# Side-chain swaps in a minibinder against a PepSY domain protein

The target is a PepSY domain-containing protein from Eubacteriales, possibly a single domain of it. Its site consists mainly of strands and loops, where hydrophobic side chains lie alongside charged ones.

Target sequence: MMRMEGKEHLNRISRETAMQIAGRELPRVEKIHLWVFPALSYEEGIPVYLLKAYADLTSYDIILDARNGNIIKRTERCL

Starting binder, a helical design of 66 residues: SELEKLKEIIEILAPLIVSYLKSEEEREFIVSQTKDFLKKAKSAEEAKKAAITLSMFLIDIIKANQ

In silico complex, binder last:
């Protein structure tokens, strides 16, 4: 496999951008949000970010298309 | 005060979480979030929620490493 220096991010948004997009899906920005470091993975051949956030006694799992920031899945678990 | 005691608990939880993280990026990411919270927290209610949140994360990490 050939690795292209400086090209590894060519078709992907940054982790910071992914968190900003996902953050708009969380119910209240002023609440305490603890973010897990976003993991890059694949869903059916599509590069995705796996985001996890904790806020207001709830955890949120978001799968986000790493190319464009479209949200593929959002789930929540309340304590 | 209750706020200060809860901040001390947060200061204990954060290094425990860090000890389970594999990469410098993950460790720095948690440390920066914790520092920002400790700087901004104004009420015991906020600190209590943060301590619970960090505890949830710690439990998830411990489970993931088993």
């Amino acid at each position: 496999m050939m690795r292209m220096e400086g090209k590894e991010h060519l078709n992907r948004i940054s982790r910071e951008t992914a968190m900003q997009i996902a953050g708009r899906e969380l119910p209240r920005v002023e609440k305490i949000h603890l973010w897990v470091f976003p993991a890059l993975s694949y869903e059916e051949g599509i590069p995705v970010y796996l985001l996890k956030a904790y806020a207001d006694l709830t955890s949120y799992d978001i799968i986000l298309d790493a190319r464009n920031g479209n949200i593929i899945k959002r789930t929540e678990r309340c304590l | 005060s209750e706020l200060e005691k809860l901040k001390e608990i947060i200061e204990i939880l954060a290094p425990l979480i860090v000890s389970y993280l594999k990469s410098e990026e993950e460790r720095e990411f948690i440390v920066s979030q914790t520092k920002d919270f400790l700087k901004k927290a104004k009420s015991a209610e906020e600190a209590k929620k943060a301590a619970i949140t960090l505890s949830m994360f710690l439990i998830d990490i411990i489970k993931a490493n088993q």

Nothing here is measured: every structure and every outcome is a computed prediction.

Binder helices 2 and 3 face the target around its strand residues L34, W35, V36 and Y54. All swaps are in the binder, and each variant is built on and compared with the reference, the best design so far.

## M56→F + F57→Y

Does M56→F + F57→Y give the target a stronger partner than the starting design?

Prediction: Yes, a stronger partner, which becomes the reference.

On helix 3, F56 keeps methionine's contacts with target Y54 and L79 and adds target L57. Binder Y57 lies against target L34, V36 and Y54 as phenylalanine did, now carrying a hydroxyl. This comparison alone cannot divide the credit.

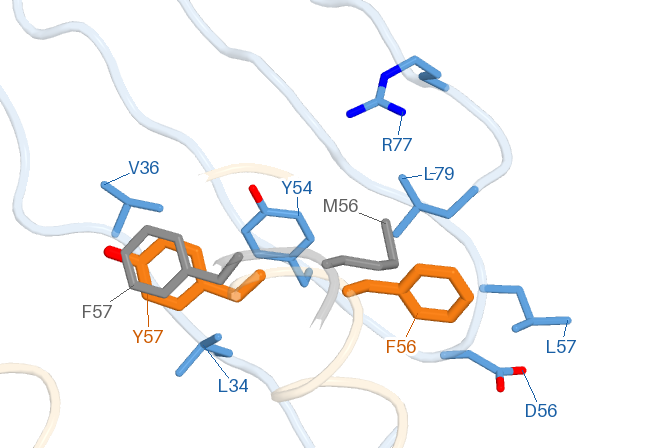
M56→F + F57→Y near target L34, V36, Y54, L57 and L79, with old side chains gray, new ones orange and target residues blue. Throughout, dashed lines are the polar contacts of just the one model drawn; a bond that most other predictions lack is treated as absent in the text.

## L54→I + Y57→I

Should we worry that L54→I + Y57→I might wreck binding?

Prediction: Yes, binding worsens sharply.

In the reference, both binder residues touch target L34, and the tyrosine also reaches target V36 and Y54. The variant cannot be placed reliably. Isoleucine branches close to the backbone and has no flat ring, so it may suit both the helix and this surface poorly.

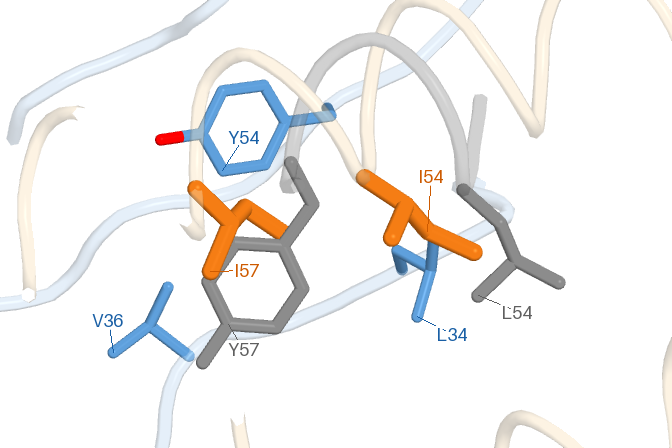
L54→I + Y57→I beside target L34, V36 and Y54.

## I30→V + A50→S

Is I30→V + A50→S worse at binding than the reference?

Prediction: No, they are comparable, and the reference stays.

Binder I30, on helix 2, only grazes target L34, while A50, on helix 3, rests on target I32. Neither replacement holds a steady contact, which suggests that these small contacts contribute little.

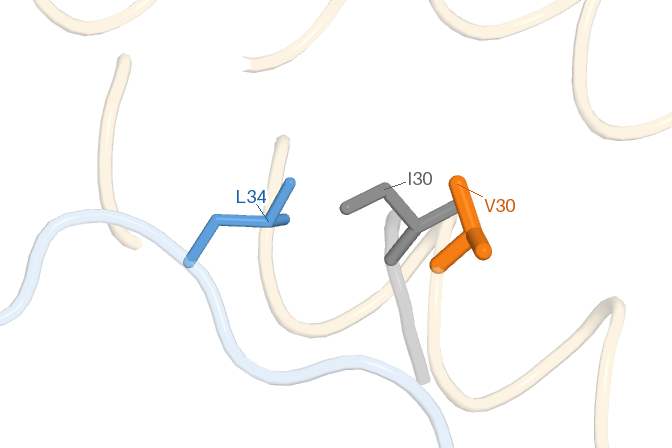
I30→V beside target L34.

## I30→V + Y57→F

Is I30→V + Y57→F an improvement on the reference?

Prediction: No, a step backward.

Binder F57 retains target L34 and V36 but loses target Y54, and V30 again has no lasting contact. Since the previous variant tolerates V30, removing the tyrosine hydroxyl is the likelier cause.

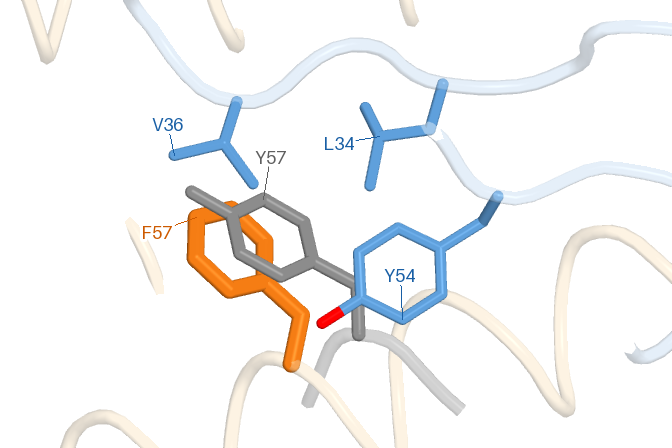
Y57→F with target L34, V36 and Y54.

## Q33→Y + D60→Q

Q33→Y + D60→Q: keep or toss?

Prediction: Toss; binding worsens greatly.

Binder Q33 hydrogen-bonds to the backbone of target W35. Binder D60 hydrogen-bonds to target Y54 and forms a salt bridge with target R77. The variant has no dependable bound arrangement, plausibly because it gives up both the amide at 33 and the charge at 60.

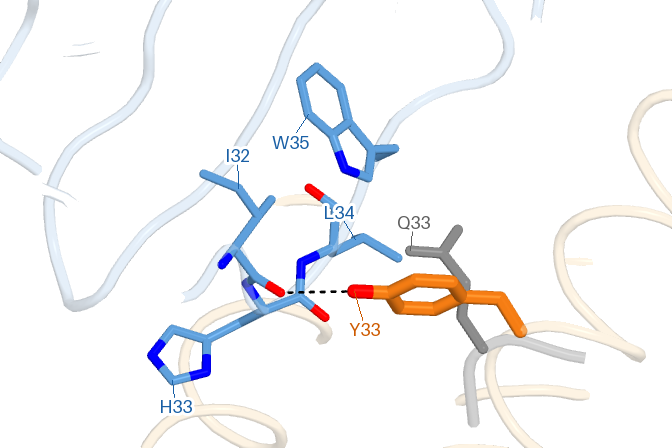
Q33→Y beside target I32, H33, L34 and W35.

## F29→R + I30→Y

Does F29→R + I30→Y give the target a stronger partner?

Prediction: No, a much weaker one.

On helix 2, F29 nestles among target M19, W35, V36, F37 and P38. Arginine would bring charge into this nonpolar patch, and tyrosine at 30 might crowd target L34. With no trustworthy placement of the variant, both remain guesses.

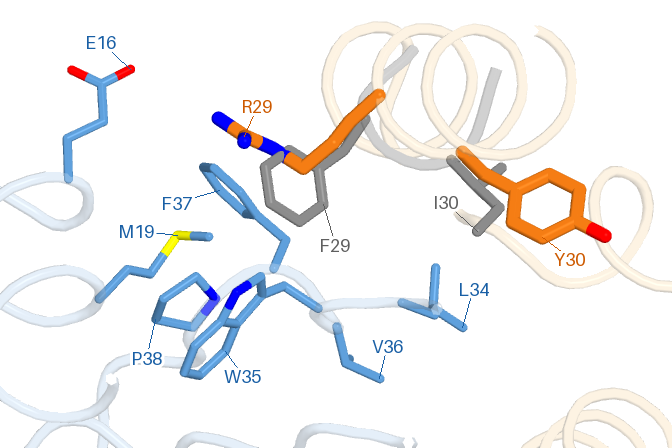
F29→R + I30→Y near target M19, L34, W35, V36, F37 and P38.

## A50→F

Should we worry that A50→F might wreck binding?

Prediction: No, it should enhance it, and this variant becomes the reference.

Alanine touches target I32, whereas the ring reaches target L34. Binder K49 and T53 also gain contact with target H33, although binder F37 loses target I32 and H33. Fuller burial of the target's hydrophobic L34 is a reasonable explanation.

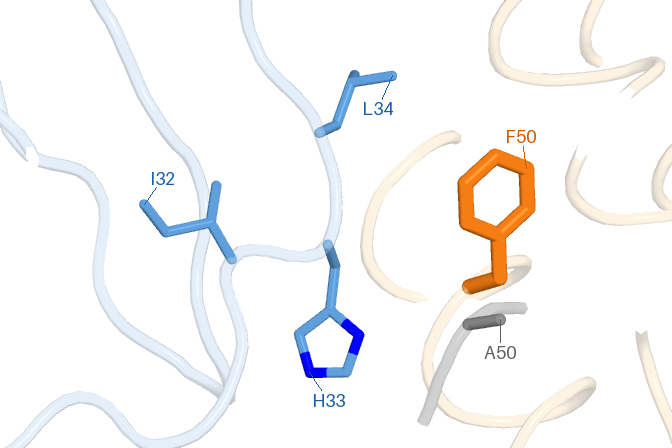
A50→F with target I32, H33 and L34.

## F56→M

Is F56→M worse at binding than the reference?

Prediction: No, they are comparable, so F56 stays.

Here phenylalanine touches target L57 and L79. Flexible methionine adds target Y54 and T58 to no evident benefit. This hints that binder Y57 matters more in the first variant, though the background has since changed.

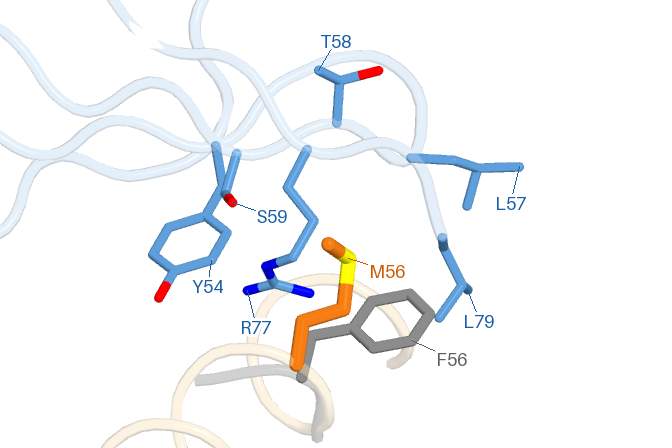
F56→M near target Y54, L57, T58 and L79.

## L54→P + F56→I

Would L54→P + F56→I improve on the reference?

Prediction: No, a large step backward.

Proline loses leucine's contact with target L34, and binder F50 lets go of that residue too. Binder I56 touches target Y54 and L79 but misses target L57. Proline lacks a backbone NH and may distort helix 3, although its effect is not isolated.

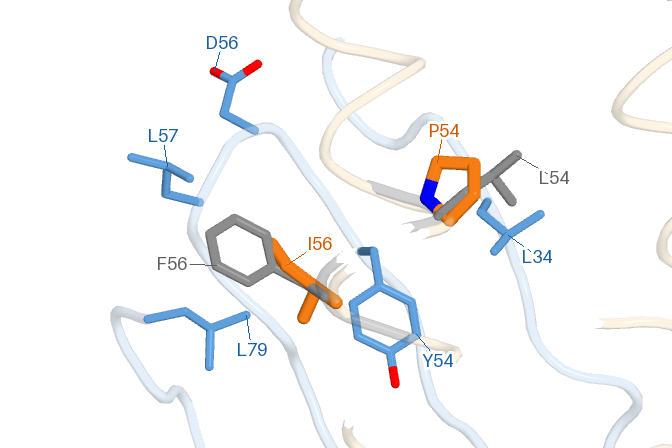
L54→P + F56→I with target L34, Y54, L57 and L79.

## F50→L + L54→Y

F50→L + L54→Y: keep or toss?

Prediction: Toss; binding worsens.

Binder position 50 shifts from target L34 to target H33, while the new tyrosine at 54 still touches target L34. The smaller leucine may cover the patch less well, or the bulkier tyrosine may fit awkwardly.

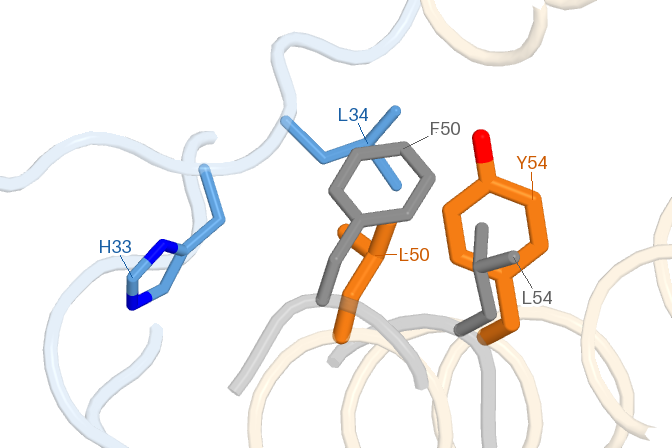
F50→L + L54→Y beside target H33 and L34.

## E26→Q + Q33→M

Does the target get a stronger partner from E26→Q + Q33→M?

Prediction: No, a far weaker one.

In the reference, binder E26 leans on target F37 and binder Q33 bonds to the backbone of target W35. No reliable complex emerges for the variant. Methionine cannot replace that amide's hydrogen bond, a plausible cause, though the lost charge at 26 may also count.

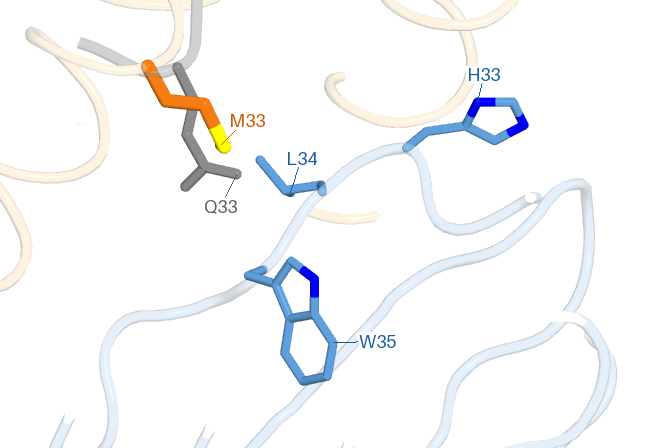
Q33→M with target H33, L34 and W35.

## K49→N + F50→N

Should we worry that K49→N + F50→N might wreck binding?

Prediction: Yes, binding worsens considerably.

Binder position 49 moves from target H33 to target L57, and N50 finds no steady partner. Binder I30 and T53 also leave target L34, while binder F37 and K40 meet target I32. The binder seems to shift when these short polar side chains come in.

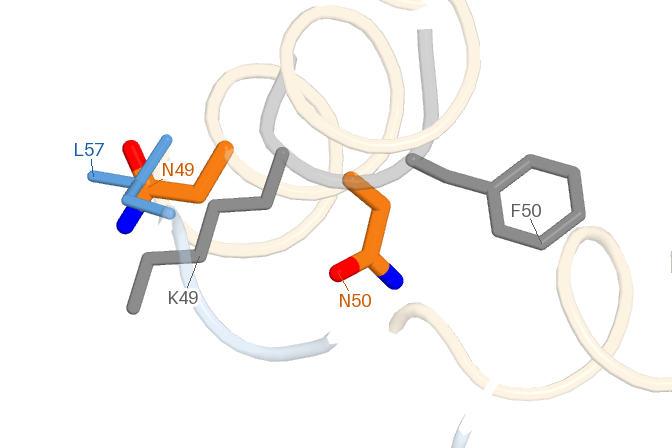
K49→N + F50→N near target L57, with the old binder laid onto the new pose.

## F50→G + Y57→F

Is F50→G + Y57→F worse at binding than the reference?

Prediction: Yes, far worse.

Glycine has no side chain to cover target L34 and tends to loosen helices. Binder F57 still touches target L34, V36 and Y54, but this swap also appears in an earlier setback, so both changes may contribute.

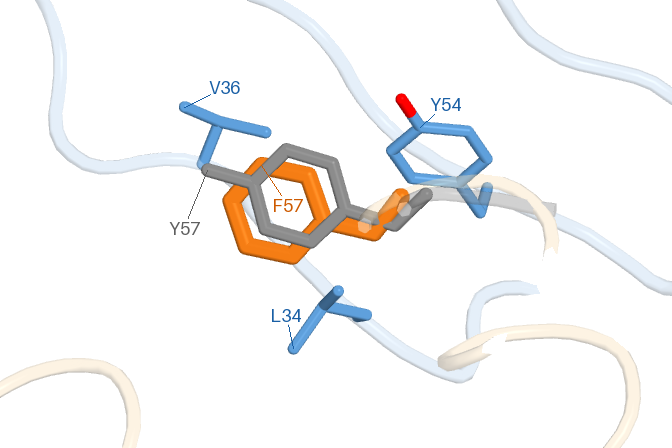
Y57→F beside target L34, V36 and Y54.

## E25→K + F29→Y

Is E25→K + F29→Y an improvement on the reference?

Prediction: No, a step backward.

Binder K25 still touches target F37, and Y29 keeps phenylalanine's partners, target M19, W35, V36 and F37. The contacts therefore do not explain the result. Reversing a charge or burying a hydroxyl could each carry a cost.

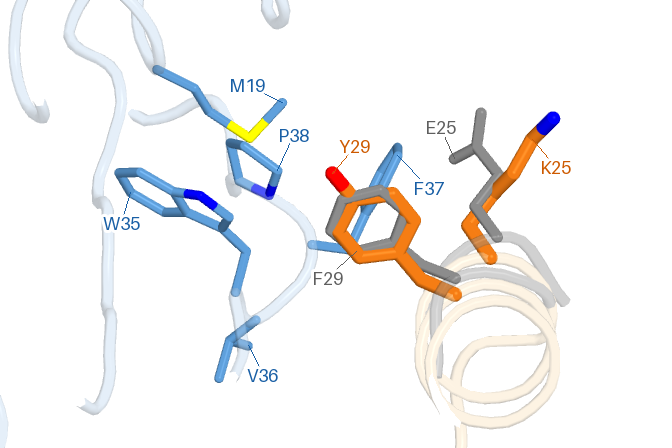
E25→K + F29→Y near target M19, W35, V36 and F37.

## Q33→W

Q33→W: keep or toss?

Prediction: Toss; binding worsens.

Tryptophan still lies against target L34 and W35, but the backbone hydrogen bond moves from target W35 to target H33. Binder F50 and L54 both lose target L34, suggesting that the large ring disturbs the packing of helix 3.

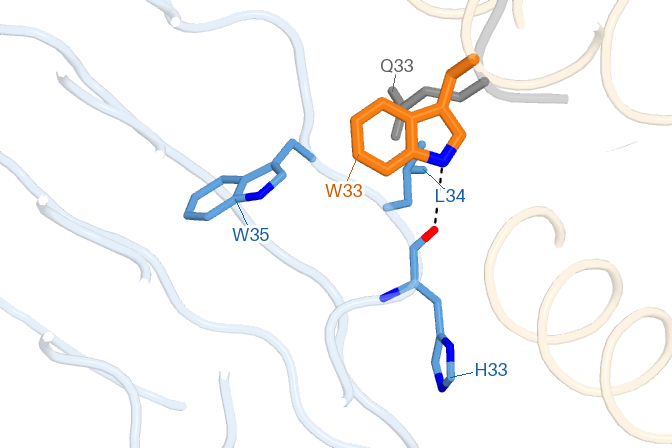
Q33→W beside target H33, L34 and W35.

## T53→S + F56→W

Does T53→S + F56→W give the target a stronger partner?

Prediction: Yes, a stronger partner, which becomes the reference.

Threonine touches target H33, L34 and Y54, of which serine keeps only L34. Binder W56 retains target L79 and trades target L57 for Y54, while binder K49 gains a salt bridge with target D56. The smaller residue may make room for the larger ring one helical turn away.

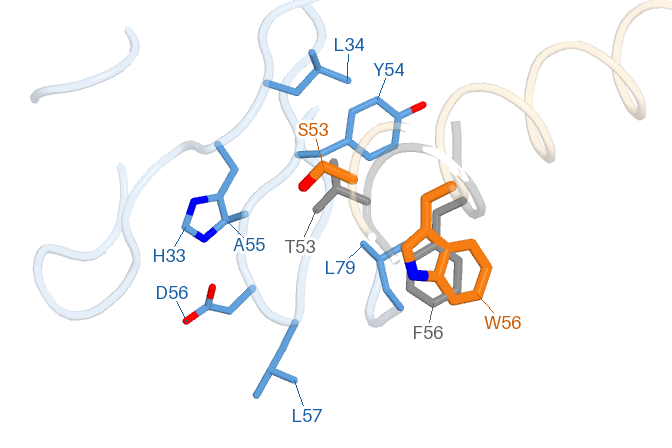
T53→S + F56→W with target H33, L34, Y54, D56, L57 and L79.

## S53→T

Should we worry that S53→T might wreck binding?

Prediction: Yes, binding worsens, so S53 stays.

Threonine regains target H33 and Y54 alongside L34, so added contacts are no guide here. This single swap shows that serine is favored when W56 is present, perhaps because the extra methyl crowds the interface.

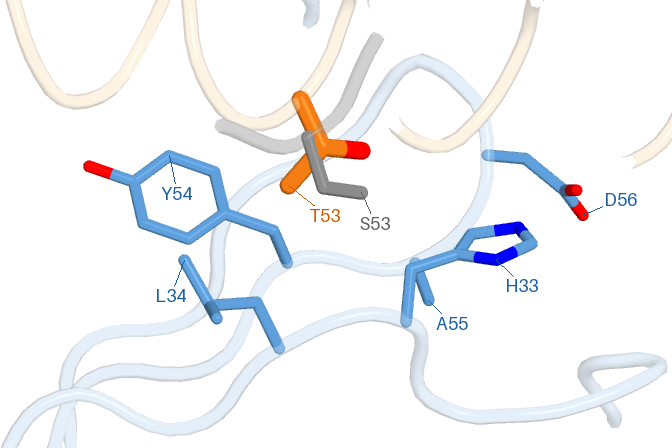
S53→T near target H33, L34 and Y54.

## W56→M

Is W56→M worse at binding than the reference?

Prediction: Yes, worse, so W56 stays.

Methionine keeps target Y54 and L79 and spreads to target L57, T58 and S59. A broad, rigid ring may fit better than a flexible chain that brushes more neighbors. Aromaticity alone seems insufficient, since phenylalanine and methionine are comparable in the earlier background.

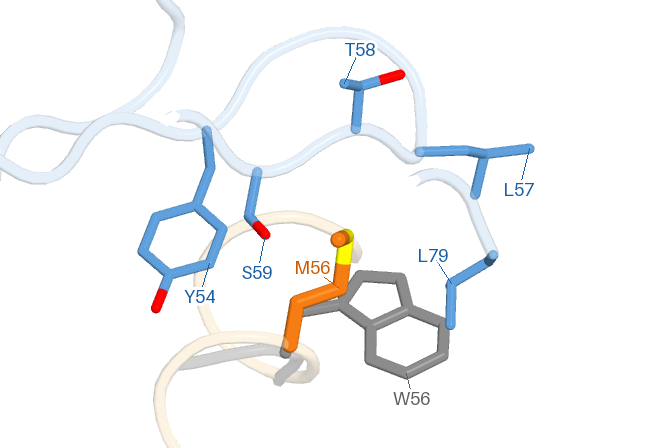
W56→M with target Y54, L57, T58, S59 and L79.

## What this target wants from a binder

The best design carries A50→F + T53→S + M56→W + F57→Y and is predicted to bind far better than the start, with a confidently modelled interface.

Final sequence: SELEKLKEIIEILAPLIVSYLKSEEEREFIVSQTKDFLKKAKSAEEAKKFAISLSWYLIDIIKANQ

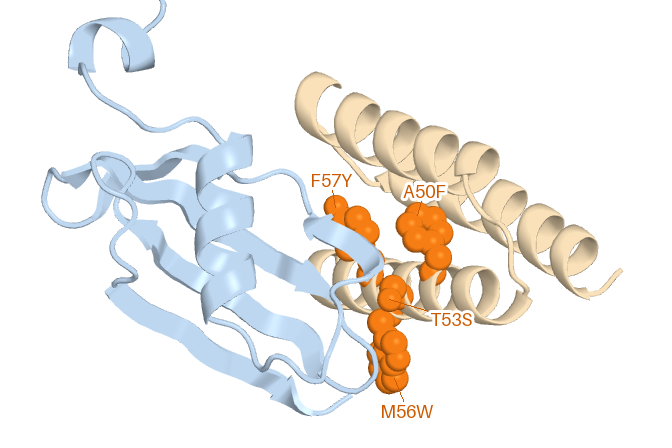
The whole final complex, with the target pale blue, the binder pale orange and side chains that differ from the start as orange spheres.

The predictions favor hydrophobic cover over target L34, supplied by binder F50, L54 and Y57, with tyrosine apparently preferred to phenylalanine at 57. They favor tryptophan at binder position 56, against target Y54 and L79, together with a small serine at 53. On helix 2, F29 occupies the nonpolar patch around target W35 and F37.

Polar contacts complete the modelled interface. Binder Q33 offers an amide to the backbone of target W35, binder K49 pairs with target D56, and binder D60 pairs with target K52 and R77 while hydrogen-bonding to target Y54.

The predictions argue against replacing binder Q33. They also disfavor variants with arginine or tyrosine at 29, glycine, asparagine or leucine at 50, proline, isoleucine or tyrosine at 54, isoleucine at 57 or glutamine at 60, although each of these comes from a paired swap that leaves the blame uncertain. Touching more target residues does not by itself improve predicted binding.